# A three-helix minibinder against a Streptomyces SH3 domain-containing protein

The starting design was a 71-residue minibinder of three helices, modelled against an SH3 domain-containing protein from Streptomyces. All structures and outcomes here were computed, and none of these binders was made or assayed.

Target sequence: MKNLTKALTLTAATAACLALATGPASAAAMVTTYEAVNVRDQPDSHSHKEDVYPANFTVLGLCWQWGESITDNGYTNDVWVSTGRKGDRYSFWISAVYLKGDKYANMVWEDNCGNR

Starting design: QPNFTKEEEEMLEQMLAEMLQTLESGGSLEEFNEVFIAQMKEVNGNPKLQEMVTEMAPMVRQMFRARDAAQ

Modelled complex:
């Protein structure tokens, strides 16, 4: 408890100071699944399955892009979120149809992969 | 809820150290996310630990932004 509390306090204070010094930036593009989701090499449902994230799983969304339109659970969505890279290429895509939030999982235009 | 066992505290301290190591070693945000994903898998099914790890990640991410801006 004592070392964890001290470390968390120092990390929080450092992050807050640095965020103020670097200007107004989103803390993170955090996305959360509401059910298990396949992680794909391309923003489609037929490329290699790299992984599966469970339900209620939070990760950083590195960027978003339009891809294959997925219809499931009464929702339709063509937005995909990358959670990783293979070399210089974004990979590890998850369909936003399975993500909490709006169509873009509450990511913004600046989070589009074309703006990275 | 607010209290963690000794084992959970040690796990969280280890996880925070791992996150910070990606920063200190000059790692990328993508490498940080790989560590974060692995940690989120490890704590899956434990809402207390999931919440804490989720709170730590944005703080460390901002340190990456500040490091990169200073270079």

The binder met two surfaces. Its helix 1 and much of helix 3 lay along the target's N-terminal helical stretch, from N3 to A19, which is rich in leucine, alanine and threonine. Its helix 2 crossed the target's strands, covering Y53, F57, T58, V59, L60 and L62, with salt bridges from binder E30 to target R85 and from binder K41 to target D51. Each round edited the best design so far, called the template, and was judged against it.

## Helix 3 and the target's helical stretch

Round 1 made the edit Q62E in helix 3, where the glutamine only grazed target A15, A19, S26 and A27. The edit was predicted to be advantageous and entered the template. The glutamate settled against target A15 and A19, and binder L16 reached target T11. Alanines offer no partner for a charge, so closer seating is a likelier explanation than electrostatics.

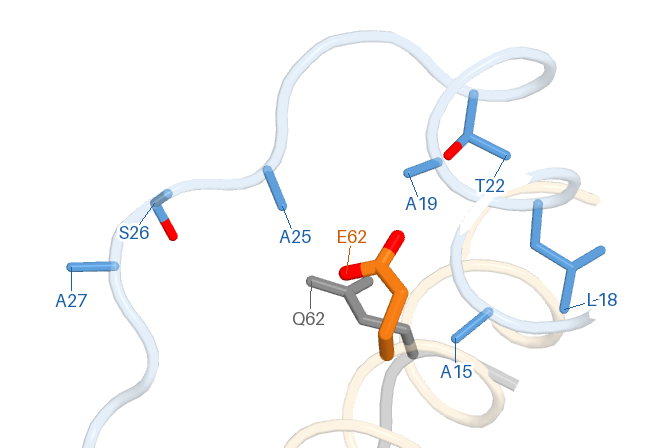
Q62E beside target A15, A19 and S26, with the old side chain in gray, the new one in orange and target residues in blue. Here and below, any dashes link polar atoms that lie close in one sampled model; only those that persist from model to model count as bonds in the text.

Round 2 tried M63R, replacing a methionine that rested on target T14, A15 and L18. This was expected to hurt. The arginine found no lasting contact, the binder moved, and its E9 and E13 lost contacts with the start of the target's helix. A charged group probably suits this largely nonpolar patch poorly.

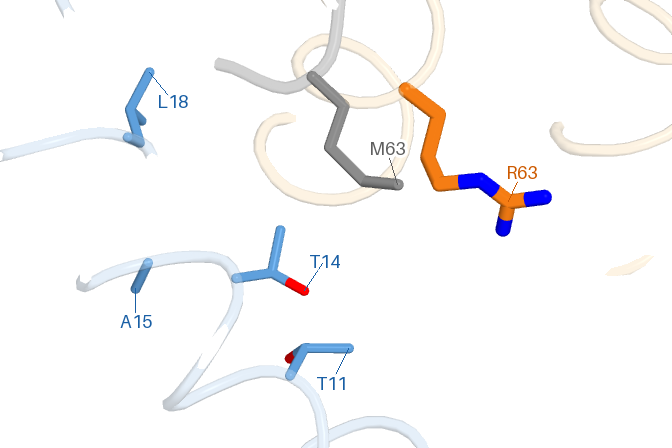
M63R with target T11, T14, A15 and L18.

## Helix 2, the loops and the flanking contacts

In round 3, I37Y changed a helix 2 residue nestled among target Y53, F57 and V59. The predicted effect was strongly negative. The tyrosine hydrogen-bonded to target D51 and touched Y53, F57 and R85, but left V59, and the binder slid into another position. The ring was probably too large for the isoleucine's place, and new polar contacts did not compensate.

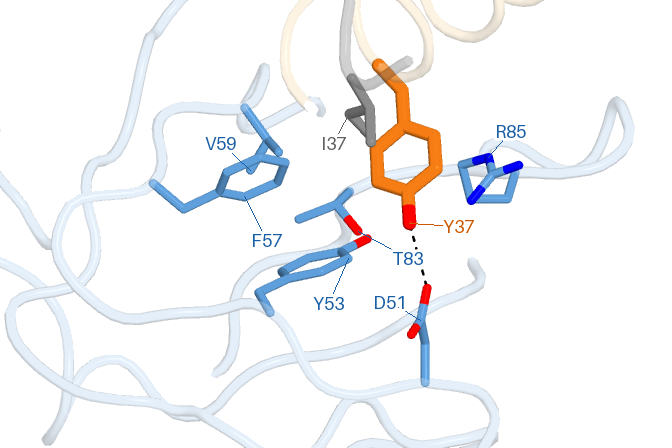
I37Y among target D51, Y53, F57, V59 and R85.

Round 4 combined F4R, M59Q and A66L. Binder F4 had brushed target L4, M59 had lain on target T11 and A12, and A66 on target L18. The variant was inferior by the score. None of the new side chains held on to the target, and helix 1 lost contacts with target L4 and A7 as the binder shifted. Lost nonpolar contact may be the cause, though no single edit can be blamed.

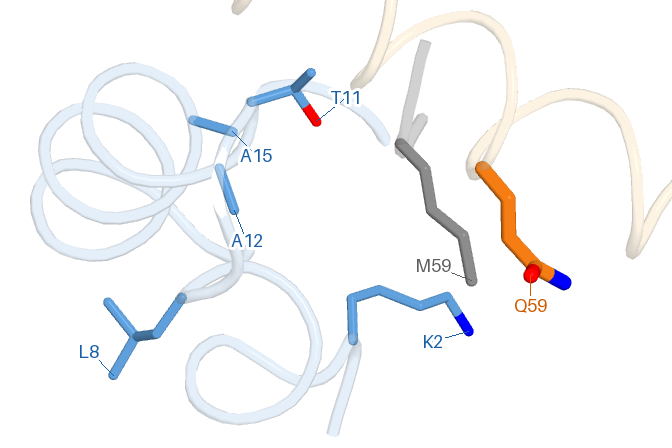
M59Q near target L8, T11, A12 and A15.

Round 5 brought N44Q to the loop after helix 2, where the asparagine skimmed target P54. It was predicted to be harmless but no real gain, so the template stood. The longer amide leaned more fully on P54, apparently adding too little to matter.

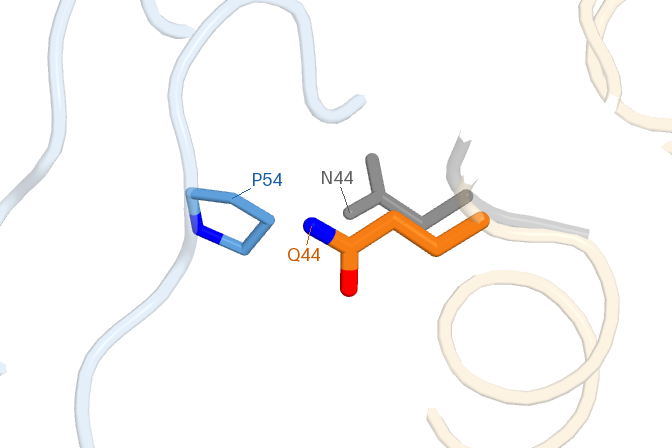
N44Q next to target P54.

The edit in round 6 was M40Y, at a helix 2 methionine lying over target F57 and T58. It was predicted to be very damaging. The tyrosine met target P54 and F57 but not T58, and binder T54 also came away from T58. A rigid ring here may have propped the two surfaces apart.

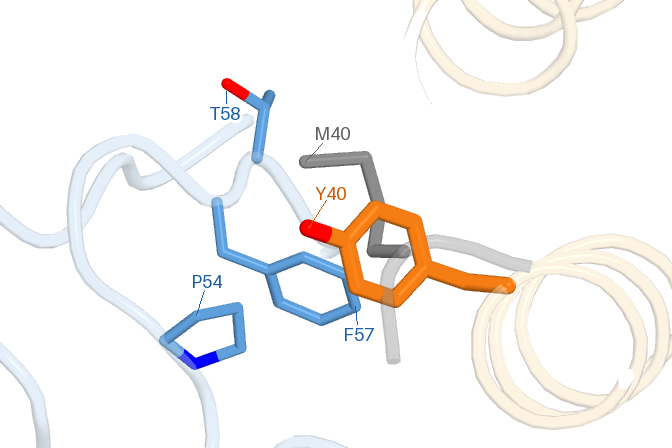
M40Y with target P54, F57 and T58.

## Across the helical and strand surfaces

Round 7 joined E9V, M59V and V60L. Binder E9 had touched target K2 and L4, forming a salt bridge with K2. M59 had covered target T11 and A12, and V60 had just reached T11. The set was expected to hurt considerably. Only V59 stayed in contact, with target A12, and the displaced binder lost the hydrogen bond from its E13 to the backbone of target L4. Loosening the target's helix at two places plausibly unseated it.

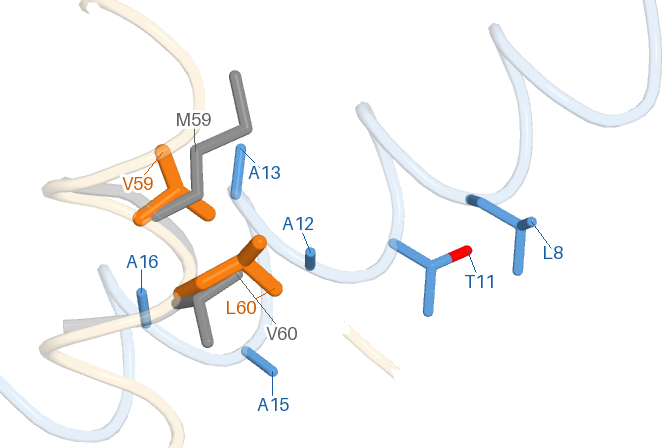
M59V and V60L facing target L8, T11, A12 and A15.

F4M, M40E and M56V made up round 8. The old residues had, respectively, grazed target L4, covered F57 and T58, and touched L8. The variant was far inferior by the score, and no reliable bound arrangement emerged. A carboxylate against target F57 could be costly, but without contacts to inspect that remains a guess.

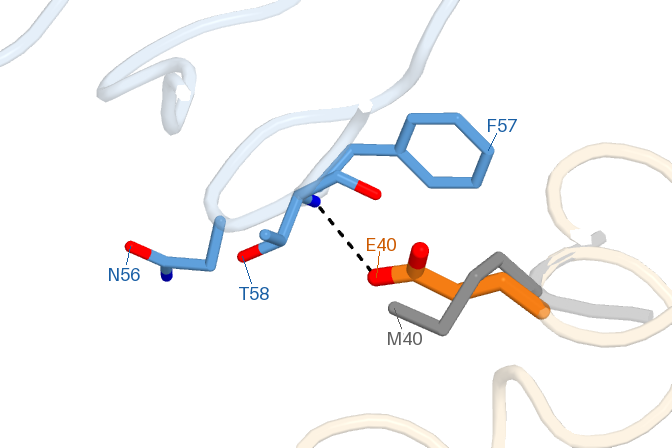
M40E by target N56, F57 and T58.

Round 9 tested E13V, N33Y and M52L. Binder E13 had lain against target N3 and L4 and hydrogen-bonded to the L4 backbone, N33 had bonded to the backbone of target L60 and T83, and M52 had touched target L8. The predicted effect was severely negative, with the binder's placement left uncertain. Valine has no side-chain hydrogen bonds to offer and tyrosine cannot copy asparagine's geometry, so backbone anchors on both surfaces may have failed together.

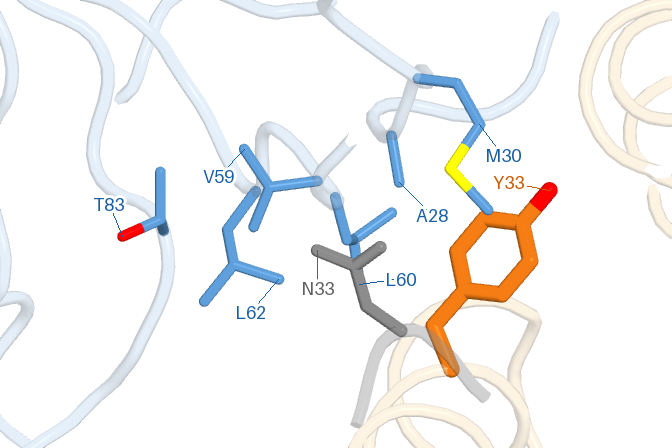
N33Y near target V59, L60, L62 and T83.

Round 10 turned to E30S, at the helix 2 glutamate that touched target L62 and paired with R85. The edit was predicted to be tolerated, without benefit, and was not kept. Serine stayed against R85 and hydrogen-bonded to its backbone, while binder L16 and E62 lost some contact with the target's helix. The salt bridge therefore seemed replaceable.

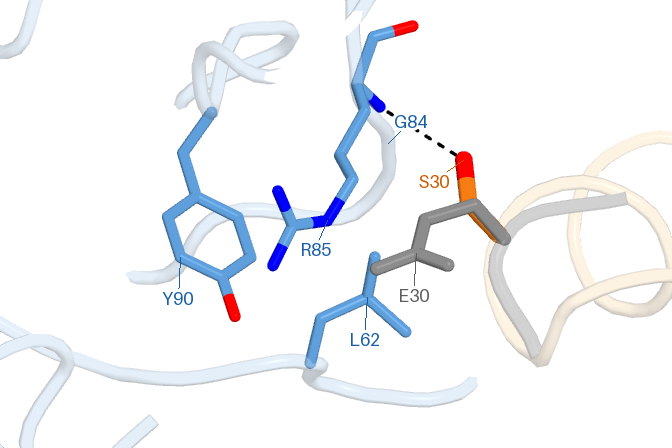
E30S with target L62, G84, R85 and Y90.

In round 11 came E9L, M40I and R65Y. Binder E9 had paired with target K2, M40 had rested on target F57 and T58, and R65 on target A25. The trio was predicted to be very harmful. The model could not place the binder convincingly, leaving the cause unresolved, although leucine could not have kept the salt bridge.

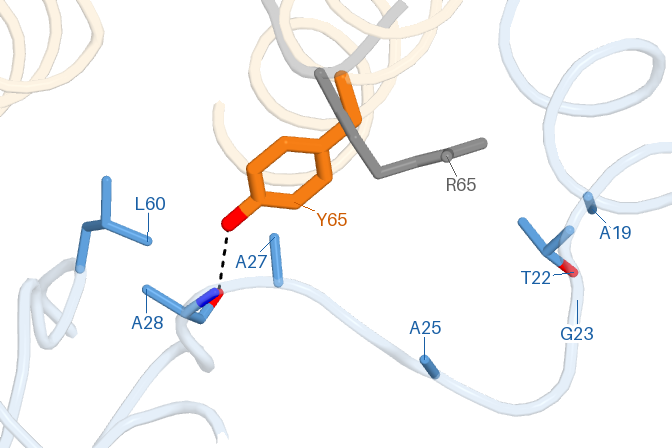
R65Y near target T22, A25, A27 and A28.

## Side chains along the target's helix

Round 12 made the edit M63I, again at the methionine on target T14, A15 and L18. It was expected to hurt badly. Isoleucine touched the same residues, yet binder L16 lost target T11 and binder M52 lost target L8. The local contacts do not explain so large a drop. Taken with M63R, the result suggests a need for a side chain both nonpolar and unbranched.

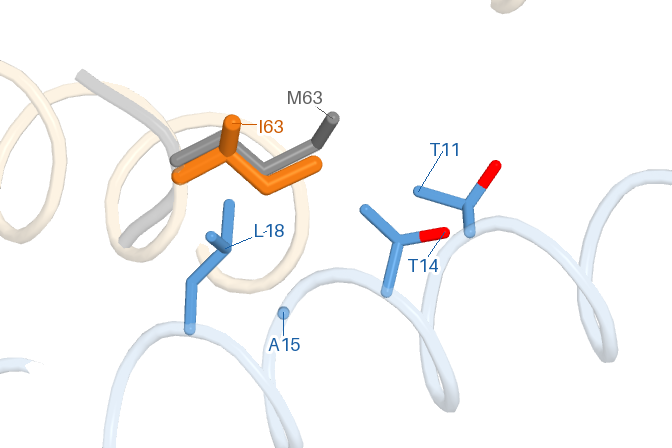
M63I against target T11, T14, A15 and L18.

Round 13 grouped E13Y, F32M and V60I. Binder E13 had held target N3 and L4, while F32 and V60 had lightly met target L60 and T11, respectively. The combination was predicted to be highly damaging. M32 sat more firmly on target L60, but I60 touched nothing consistently, and Y13 merely brushed target N3 and A7. The missing hydrogen bond to the target's L4 backbone is one plausible cause.

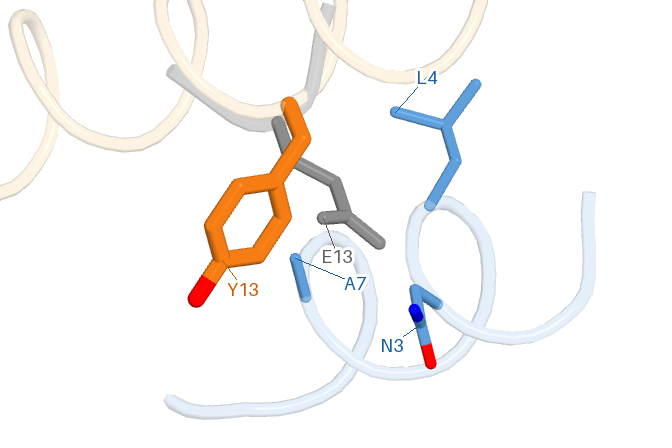
E13Y beside target N3, L4 and A7.

Round 14 paired E13Y with M59A and E62F, altering the residues that had held target N3 and L4, T11 and A12, and A15 and A19, in that order. By the score, this design was much inferior. Y13 now met target N3 and K6, A59 met T14, and F62 met C17 and A21. These changed partners suggest that the target's helix sat out of its former register, and binder L12 and L16 lost contacts with it.

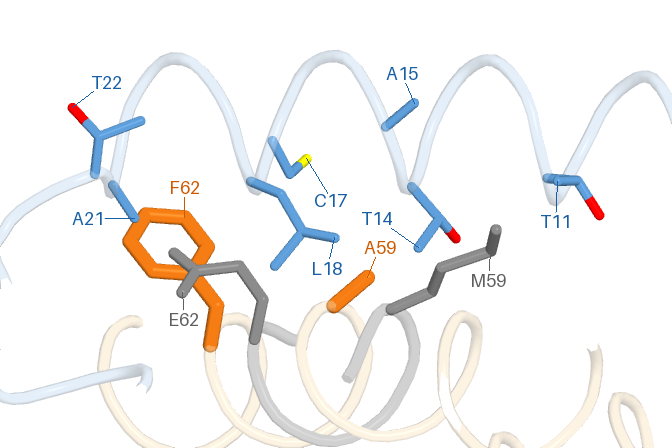
E62F and M59A along target T11, T14, A15, C17 and A21.

## The target's P54 loop and the binder's helix 1

Round 15 introduced Q50R in helix 3, where glutamine had hydrogen-bonded to the backbone of target N56. The predicted effect was neutral, and the template was unchanged. Arginine only grazed N56, which suggests that this bond contributed little.

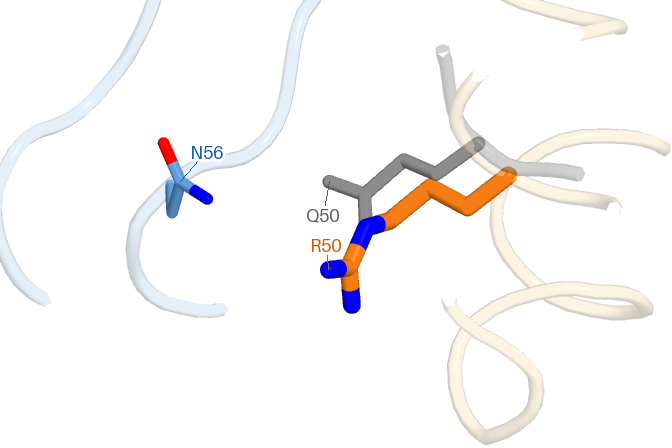
Q50R next to target N56.

Round 16 comprised E13R, N44P and R61L. Binder E13 had bonded to the target's L4 backbone, N44 had skimmed target P54, and R61 had lain on target L60. The edits were predicted to be very harmful, and no dependable complex was obtained. Reversing the charge at position 13 or stiffening the loop might each have contributed.

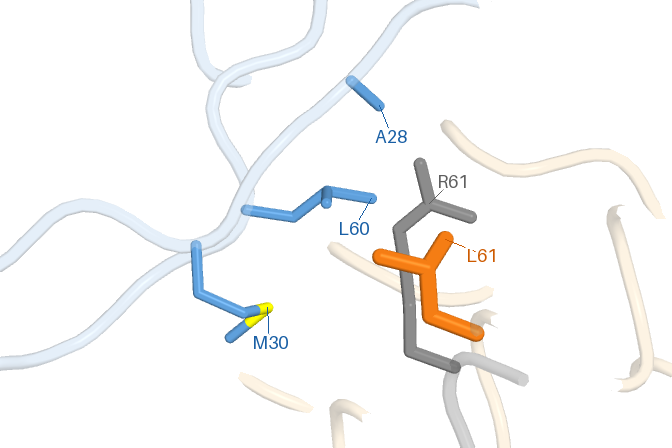
R61L with target A28, M30 and L60.

Round 17 applied K6P, M40S and N44Y. Binder K6 had no regular target partner, M40 had covered target F57 and T58, and N44 had been just within reach of target P54. Together they were expected to help, and all three entered the template. Y44 lay against target P54 and F57 and hydrogen-bonded to the backbone of A55. S40 kept contact with F57, and P6 stayed off the target. Aromatic rings pack well against proline and phenylalanine, and the small serine may have made room for this one, but the edits were never tested separately.

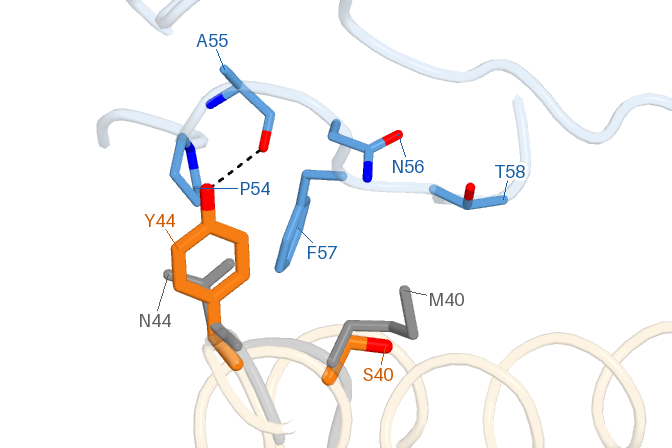
N44Y and M40S with target P54, A55, F57 and T58.

Round 18 made the edit L16K in the updated template, whose helix 1 leucine touched target A7, L8 and T11. Its predicted effect was negative, so leucine stayed. Lysine made no sustained contact, and binder E9, L12 and E13 lost contacts with target N3 or L4. Charge on this nonpolar face probably loosened helix 1.

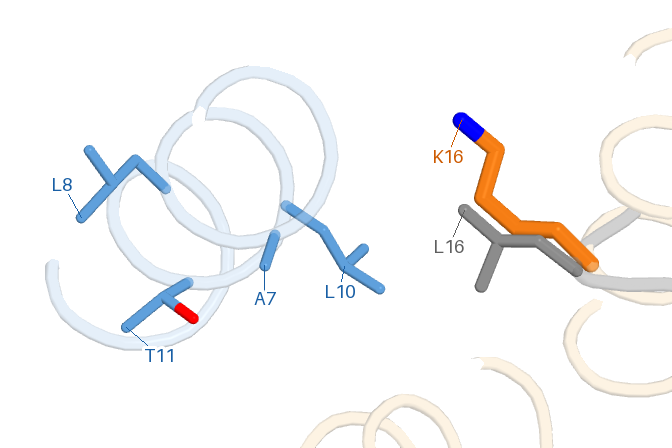
L16K facing target A7, L8, L10 and T11.

## The interface as a whole

The best design came from round 17 and carried K6P, M40S, N44Y and Q62E. It was far superior to the start by the score, and its interface was predicted with confidence.

Final design: QPNFTPEEEEMLEQMLAEMLQTLESGGSLEEFNEVFIAQSKEVYGNPKLQEMVTEMAPMVREMFRARDAAQ

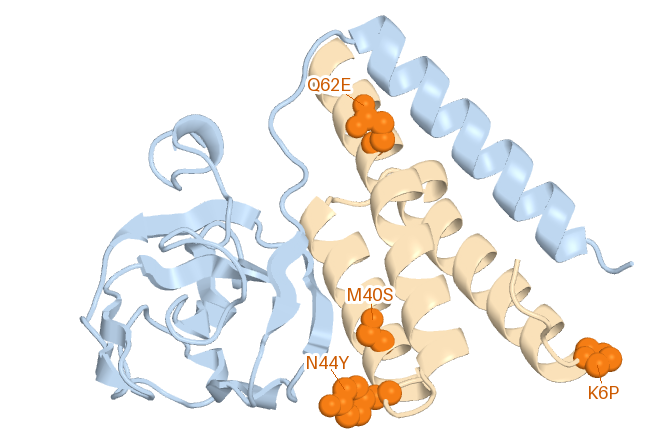
The final complex, with the target in pale blue, the binder in pale orange and side chains that differ from the start as orange spheres.

Along the target's helical stretch, the predictions favor leucine at binder position 16, methionine at 63 and glutamate at 62. They disfavor positive charge at 16 or 63, and isoleucine at 63. Binder E9, E13 and M59 also look worth keeping: every variant that replaced one fared worse, though always with other edits present.

On the target's strands, the predictions favor a compact aliphatic residue at binder position 37, and serine at 40 together with tyrosine at 44 to cover target P54 and F57. Tyrosine at 37 or 40 is best avoided. Binder N33, with its backbone hydrogen bonds, and F36 stayed central to this surface, but neither was tested alone. Positions 30 and 50 each accepted another polar residue. Overall, the predictions favor side chains that fit their own patch while leaving the binder seated on both surfaces.